The target is bacterial 7,8-dihydroneopterin aldolase.

Target sequence: MDIIRISGIKSFGHHGALPEEKRLGQRFTVSVDLEIDTRPAAAADNLKLTVNYADVIREVEGQLTGKPVYLIETLAQQIAARILGTFMVVKAVTVEVNKPFAPVAAEFDSISVKIRRERV

Starting nanobody, numbered sequentially along the chain: QVQLQESGGGLVQAGGSLRLSCTTSGFTFSDYALSWFRQAPGEEREFVGRIFGSGGDTRYADSVKGRFTISRDNAKNTFYLQMNSLKTEDTAVYYCAAASLETFKMYWGQGTQVTVSS

The two are predicted to dock like this:
């Protein structure tokens, strides 16, 4: 299955289990891999047979700026569901949610979760 | 078991209006994305619009923005497509669909024909 990748979608959200995360918020970075058969769209040069990348970005941003959740695992699940629930041409999605500046008292580069979901 | 059934299709003149209904059973709206799709002969099924069963967030295809409106009535287990300013290009079989936000499985109605005459 071919992949369309949208990397580095950045938006501010209030997700997290800590009170300061909920009150203050932080920047999240999301990347998505969309599994789509690109051959029909390419053969016909037809936008209706593929996905509008701007629409995918808006769905991700809508989730990031929306109702806070405790876990980035939950956030990733919700983003996957939003994409698969909206864009029928997408057969599976891989979602990576990254918190490069999470307020954790430790040394690290970033915390991320990466999930793959496909239609049952 | 999840079931969806469209109704309200028919013949309408260009410029006219039509309201489609999707009656559902076997799931709770708040856990689903609720959508309308359409398919003209010889074409692939095309996204028309989506409303989330919780919160009411909507998205429409560019070809129908400003003319079509999705709404839902959770108490009646029914969601709707109000189609205004209809064009002959809107002629298609219209399908309602529900996508689980937990399992990602999609469920489809059987379709209702909408024909827009000039």
């Amino acid at each position: 299955m071919d992949i369309i990748r949208i990397s580095g979608i950045k938006s501010f959200g209030h997700h997290g289990a800590l009170p300061e995360e909920k009150r203050l918020g932080q920047r999240f970075t999301v990347s998505v891999d969309l599994e789509i058969d690109t051959r029909p769209a390419a053969a016909a040069d037809n936008l209706k047979l593929t996905v509008n990348y701007a629409d995918v970005i808006r769905e991700v941003e809508g989730q990031l700026t929306g109702k806070p959740v405790y876990l980035i695992e939950t956030l990733a699940q919700q983003i996957a569901a939003r994409i698969l629930g909206t864009f029928m041409v997408v057969k599976a999605v891989t979602v990576e949610v990254n918190k490069p500046f999470a307020p954790v008292a430790a040394e690290f580069d970033s915390i991320s979760v990466k999930i793959r979901r496909e239609r049952v | 078991q999840v079931q969806l059934q469209e109704s309200g299709g028919g013949l309408v003149q260009a410029g006219g209006s039509l309201r489609l209904s999707c009656t559902t059973s076997g799931f709770t709206f708040s856990d689903y994305a609720l959508s309308w799709f359409r398919q003209a002969p010889g074409e692939e099924r095309e996204f028309v619009g989506r409303i989330f069963g919780s919160g009411g967030d909507t998205r429409y295809a560019d070809s129908v923005k400003g003319r079509f409106t999705i709404s839902r009535d959770n108490a009646k287990n029914t969601f709707y497509l109000q189609m205004n300013s209809l064009k002959t290009e809107d002629t298609a079989v219209y399908y309602c669909a529900a996508a689980s936000l937990e399992t990602f499985k999609m469920y489809w109605g059987q379709g209702t024909q909408v024909t827009v005459s000039s």

All structures and binding outcomes here are computed predictions, not measurements.

The first round introduces K105I in the binder's CDR3, where Lys105 only grazes target Val120. Relative to the starting sequence, predicted binding deteriorates, and the mutation is dropped. Ile105 packs against Val120 and binder Met106 gains contact with target Met88, so the contacts do not explain the decline.

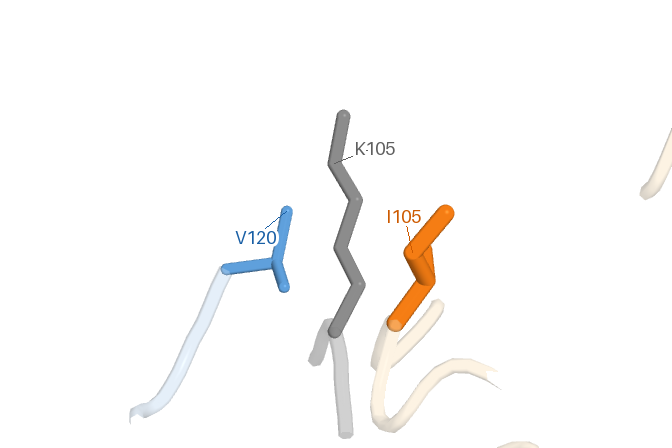
K105I beside target Val120, with the old side chain in gray, the new one in orange and the target in blue. Each close-up shows one of several predicted models, with close polar atoms joined by dashes; the discussion ignores those that don't recur across predictions.

F104G removes the CDR3 ring that rests against target Ala81, Leu84 and Arg117. The variant shows far poorer predicted binding and is discarded. It cannot be placed reliably on the target, which suggests that Phe104 is an anchor, although the flexibility of glycine may also unsettle the loop.

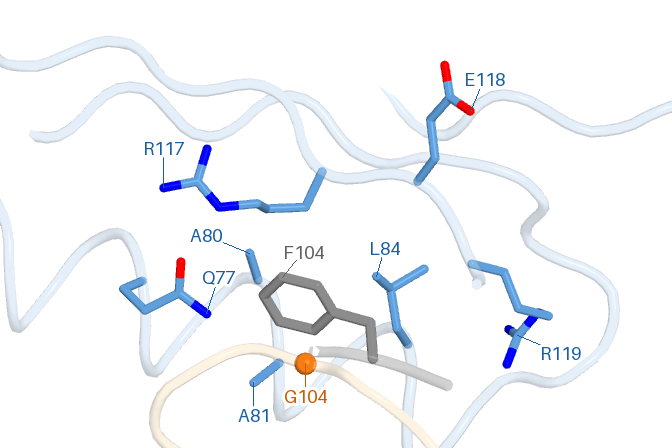
F104G with target Gln77, Ala80, Ala81, Leu84 and Arg117 to Arg119.

M106L alters a CDR3 methionine in marginal contact with target Leu84 and Arg119. Judged against the starting sequence, the variant's modelled hold is firmer, and it becomes the parent sequence. Leu106 packs against target Met88 and Arg119, while binder Trp108 loses contact with Met88. The backbones of binder Thr103 and Phe104 gain hydrogen bonds to target Val120 and Arg119, respectively. The less flexible leucine may seat the loop against the target's C-terminal tail.

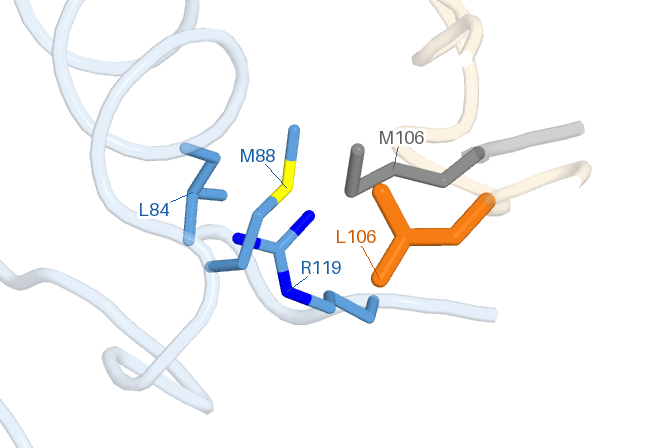
M106L with target Leu84, Met88 and Arg119.

A33L enlarges a CDR1 alanine lying against target Gly85. Relative to the parent sequence, predicted binding deteriorates, and Ala33 stays. Leu33 only brushes target Ala81, Arg82 and Gly85. Although CDR3 gains contact with target Gln77, binder Arg50 loses target Thr86 and binder Leu101 loses target Ala81. The added bulk probably shifts its neighbors without finding a good fit itself.

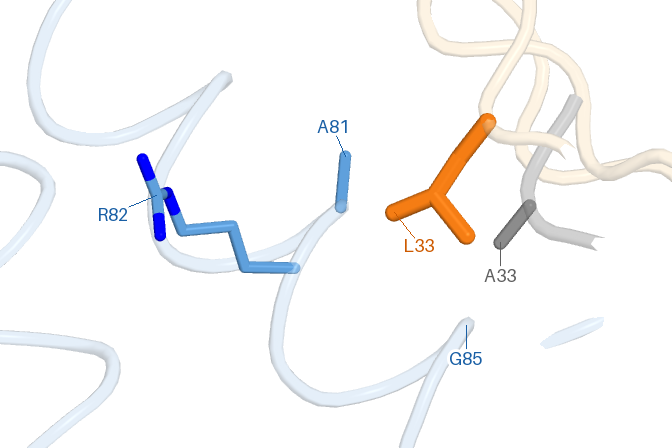
A33L with target Ala81, Arg82 and Gly85.

R50Q replaces a CDR2 arginine that forms a salt bridge with target Glu59, hydrogen-bonds to and leans on Thr86, and lies near the like-charged Arg82. The variant shows far poorer computed binding and is rejected. No dependable bound arrangement emerges. The shorter, neutral glutamine cannot form the salt bridge, a loss that likely outweighs any relief of repulsion.

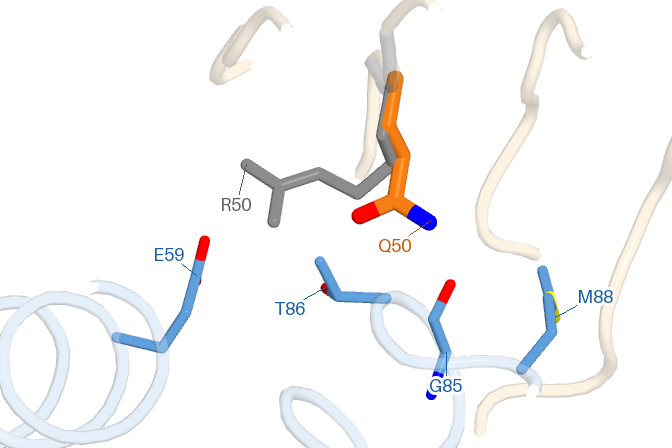
R50Q laid onto the parent sequence's pose, with target Glu59, Gly85, Thr86 and Met88.

A99L enlarges a CDR3 alanine that scarcely reaches target Gly85 and Met88. The variant's predicted hold is firmer, and the mutation joins M106L in the parent sequence. Leu99 packs against target Ala81 and Leu84, and binder Leu101 and Phe104 gain contact with target Gln77. Covering more of the nonpolar helix face appears to outweigh the contacts lost between binder Ala33 and target Gly85 and between binder Arg50 and target Thr86.

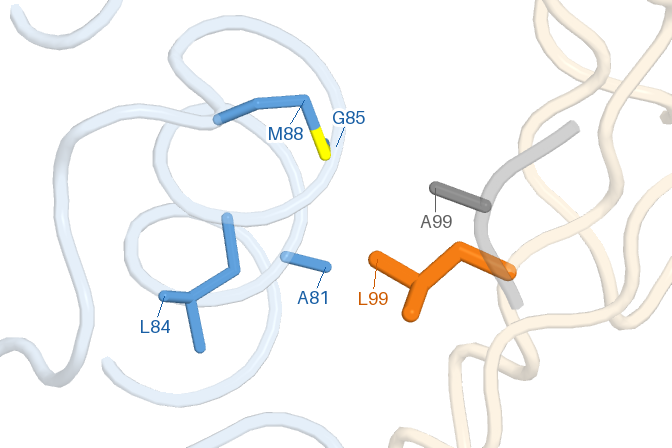
A99L with target Ala81, Leu84, Gly85 and Met88.

F104H changes the ring that now contacts target Gln77, Ala80, Ala81, Leu84 and Arg117. Relative to the parent sequence, modelled binding deteriorates sharply, and Phe104 is retained. His104 keeps the backbone hydrogen bond to target Val120 and hydrogen-bonds to Gln77, but loses packing against Gln77 and Ala81. A smaller, polar ring probably suits this largely nonpolar patch poorly.

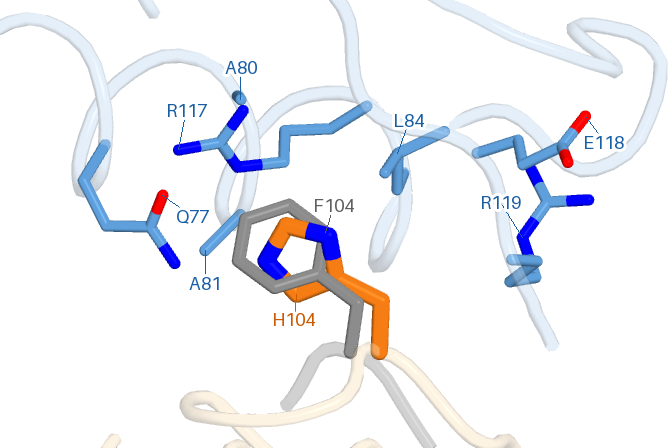
F104H with target Gln77, Ala80, Ala81, Leu84 and Arg117 to Arg119.

K105R exchanges one positive side chain for another where binder Lys105 now rests on target Val120. The variant shows essentially unchanged predicted binding and is not adopted. Arg105 makes the same contact, and its charged group apparently finds no partner.

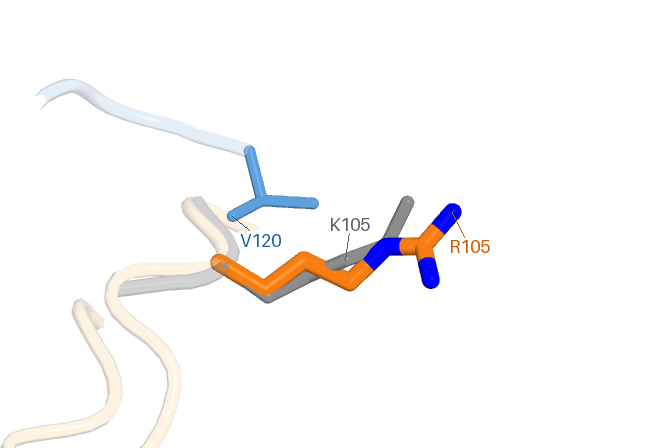
K105R with target Val120.

F104Q puts an amide in place of the CDR3 ring spanning the target helix around Ala81 and the strand at Arg117. Judged against the parent sequence, the variant's computed hold is far looser, and it is discarded. Gln104 keeps target Leu84, Arg117 and the backbone bond to Val120, but loses Gln77, Ala80 and Ala81. Together with the glycine and histidine variants, this points to a need for a large hydrophobic side chain.

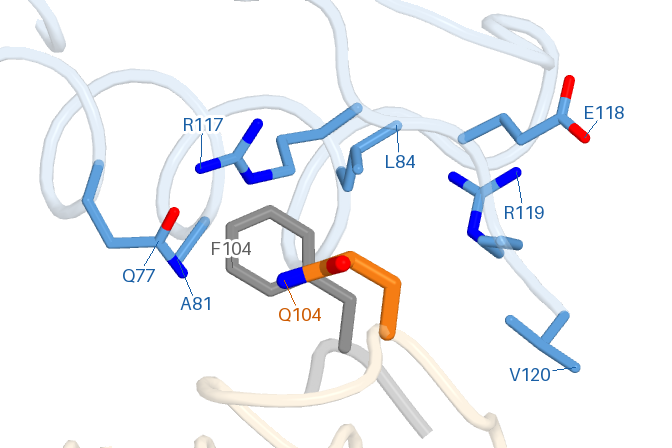
F104Q with target Gln77, Ala81, Leu84 and Arg117 to Val120.

D57W replaces the CDR2 aspartate that forms a salt bridge with target Arg82. Predicted binding persists about unchanged, and Asp57 stays. Trp57 lies instead against target Gly66 and Lys67, and binder Arg50 regains its hydrogen bond to target Thr86. These gains plausibly offset the lost charge pair.

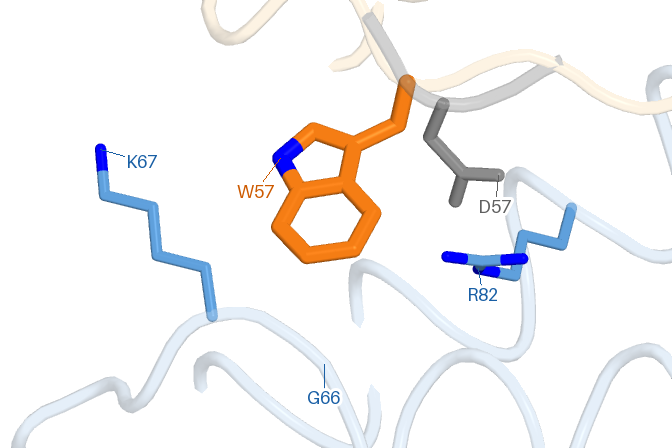
D57W with target Gly66, Lys67 and Arg82.

K105Y places an aromatic ring where binder Lys105 meets target Val120. The variant shows much the same modelled binding and is set aside. Tyr105 also rests on Val120, and the bond from binder Arg50 to target Thr86 returns. The ring seems to find no further surface to cover.

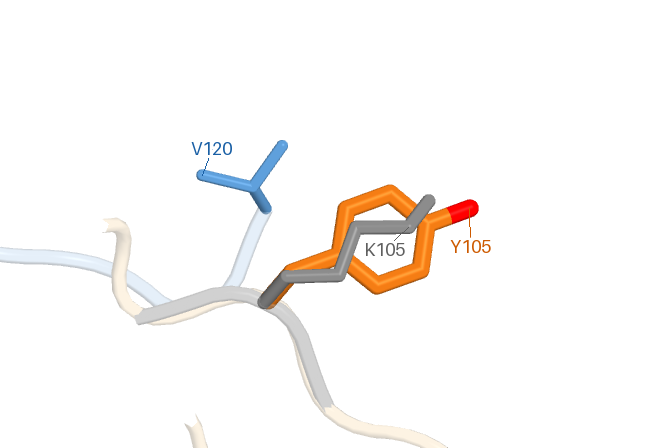
K105Y with target Val120.

The next round tests F52I in CDR2, where Phe52 lies against target Arg82. The variant's predicted hold is neither appreciably firmer nor looser, so the parent sequence stands. Ile52 preserves the contact, suggesting that nonpolar bulk suffices here without an aromatic ring.

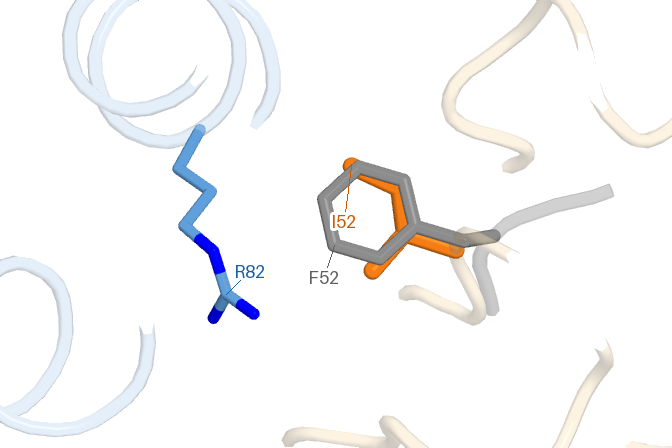
F52I with target Arg82.

R59H alters a CDR2 arginine that packs against and forms a salt bridge with target Glu59, close to the like-charged target Arg58. Relative to the parent sequence, computed binding deteriorates, and the arginine is kept. Binder His59 still touches the glutamate but offers a hydrogen bond in place of the salt bridge. As with R50Q, removing positive charge near target Glu59 is the likely cost.

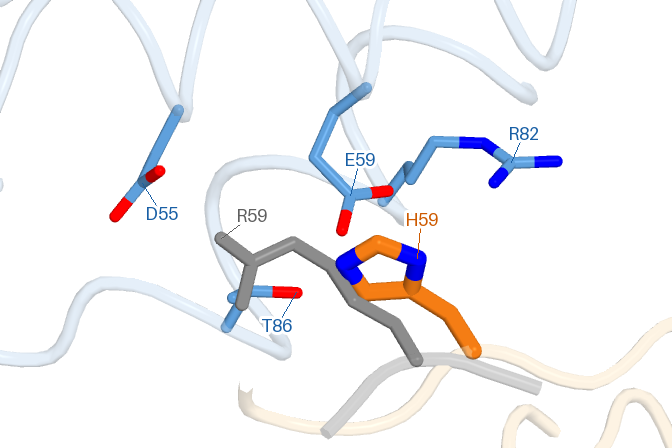
R59H with target Asp55, Glu59, Arg82 and Thr86.

K105L makes the CDR3 side chain on target Val120 purely nonpolar. The variant shows roughly unchanged predicted binding and is not carried forward. Leu105 keeps that contact, and binder Arg50 again bonds to target Thr86. The position appears largely indifferent to charge. The earlier isoleucine result may reflect branching next to the backbone or the different parent sequence.

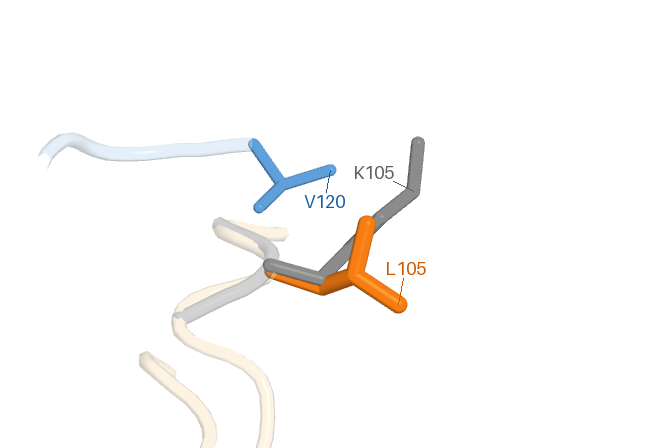
K105L with target Val120.

S35G removes a small CDR1 side chain that lightly touches target Gly85. Judged against the parent sequence, the variant's modelled hold is looser, and Ser35 remains. Gly35 has no consistent target contact, although binder Leu101 gains packing against target Ala81. Serine may support the local structure, but the contacts alone do not settle the cause.

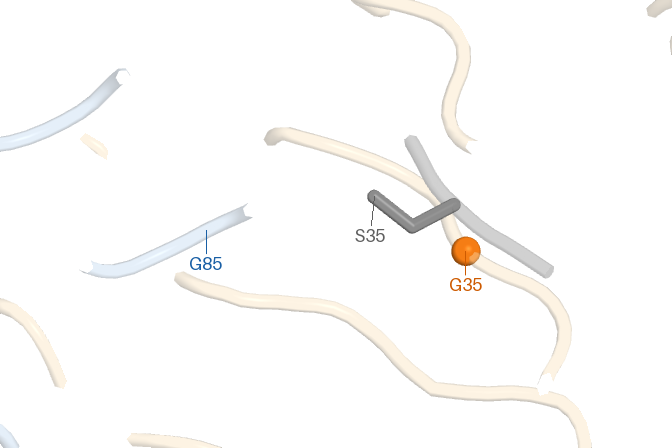
S35G with target Gly85.

L99F enlarges the CDR3 leucine covering target Ala81 and Leu84. Predicted binding stays near that of the parent sequence, which keeps Leu99. Phe99 additionally reaches target Gly85 and Arg119, and binder Arg50 bonds to target Thr86. However, binder Leu101 trades its bond to target Gln77 for packing against Ala81, and binder Trp108 loses target Met88. The gains and losses appear to cancel.

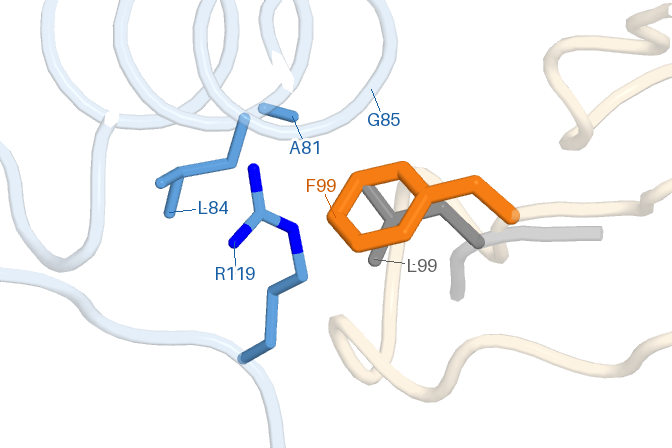
L99F with target Ala81, Leu84, Gly85 and Arg119.

L101I moves the branch point of a CDR3 leucine whose contact is a backbone hydrogen bond to target Gln77. The variant shows better predicted binding and is adopted. Ile101 keeps the bond and also packs against target Ala81. Binder Ser35 gains a hydrogen bond to the backbone of target Gly85, binder Arg50 bonds to target Thr86, and binder Phe52 reaches target Gln78. The altered shape may let all three loops settle more closely on the helix.

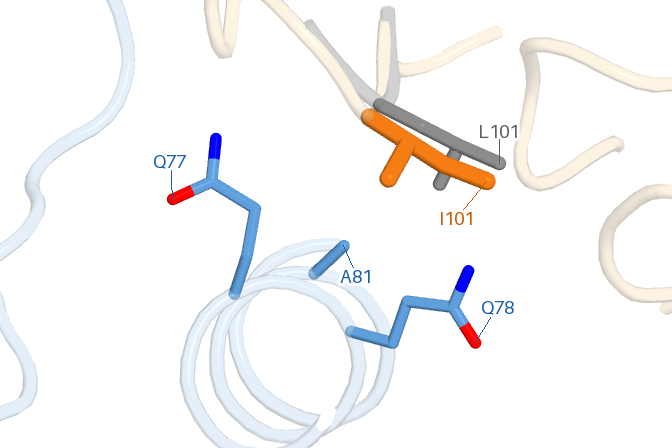
L101I with target Gln77, Gln78 and Ala81.

The best design overall is A99L+L101I+M106L. It is predicted to bind far better than the starting nanobody, and its interface is modelled with confidence.

Final sequence: QVQLQESGGGLVQAGGSLRLSCTTSGFTFSDYALSWFRQAPGEEREFVGRIFGSGGDTRYADSVKGRFTISRDNAKNTFYLQMNSLKTEDTAVYYCAALSIETFKLYWGQGTQVTVSS

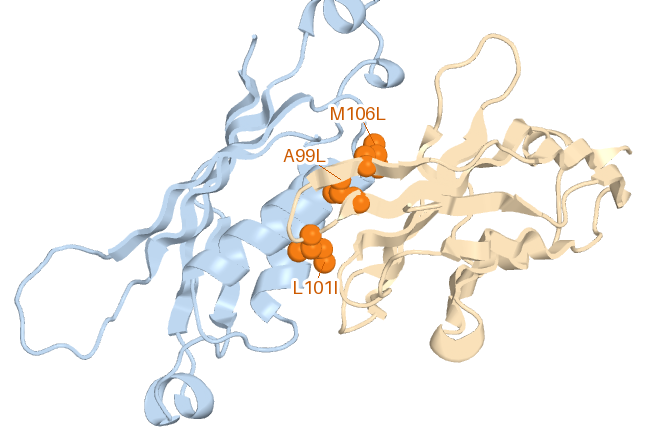
The final complex, with the target in pale blue, the binder in pale orange and the A99L+L101I+M106L side chains as orange spheres.

The predictions favor a binder whose hydrophobic CDR3 covers the target helix around Ala81 and Leu84 and hydrogen-bonds through its backbone to target Gln77 and Val120. Binder Phe104 is central, supported by leucine or phenylalanine at 99, isoleucine at 101 and leucine at 106, which joins framework Phe37 and Trp108 around target Met88. In CDR2, the predictions favor arginines at 50 and 59, both paired with target Glu59. In CDR1, they favor the small Ala33 and Ser35.

There is latitude at binder position 52 for isoleucine, at 57 for tryptophan and at 105 for arginine, tyrosine or leucine, none with a clear predicted gain. The changes to avoid are glycine or polar residues at 104, loss of positive charge at 50 or 59, leucine-sized bulk at 33, glycine at 35 and, at least in the starting sequence, isoleucine at 105.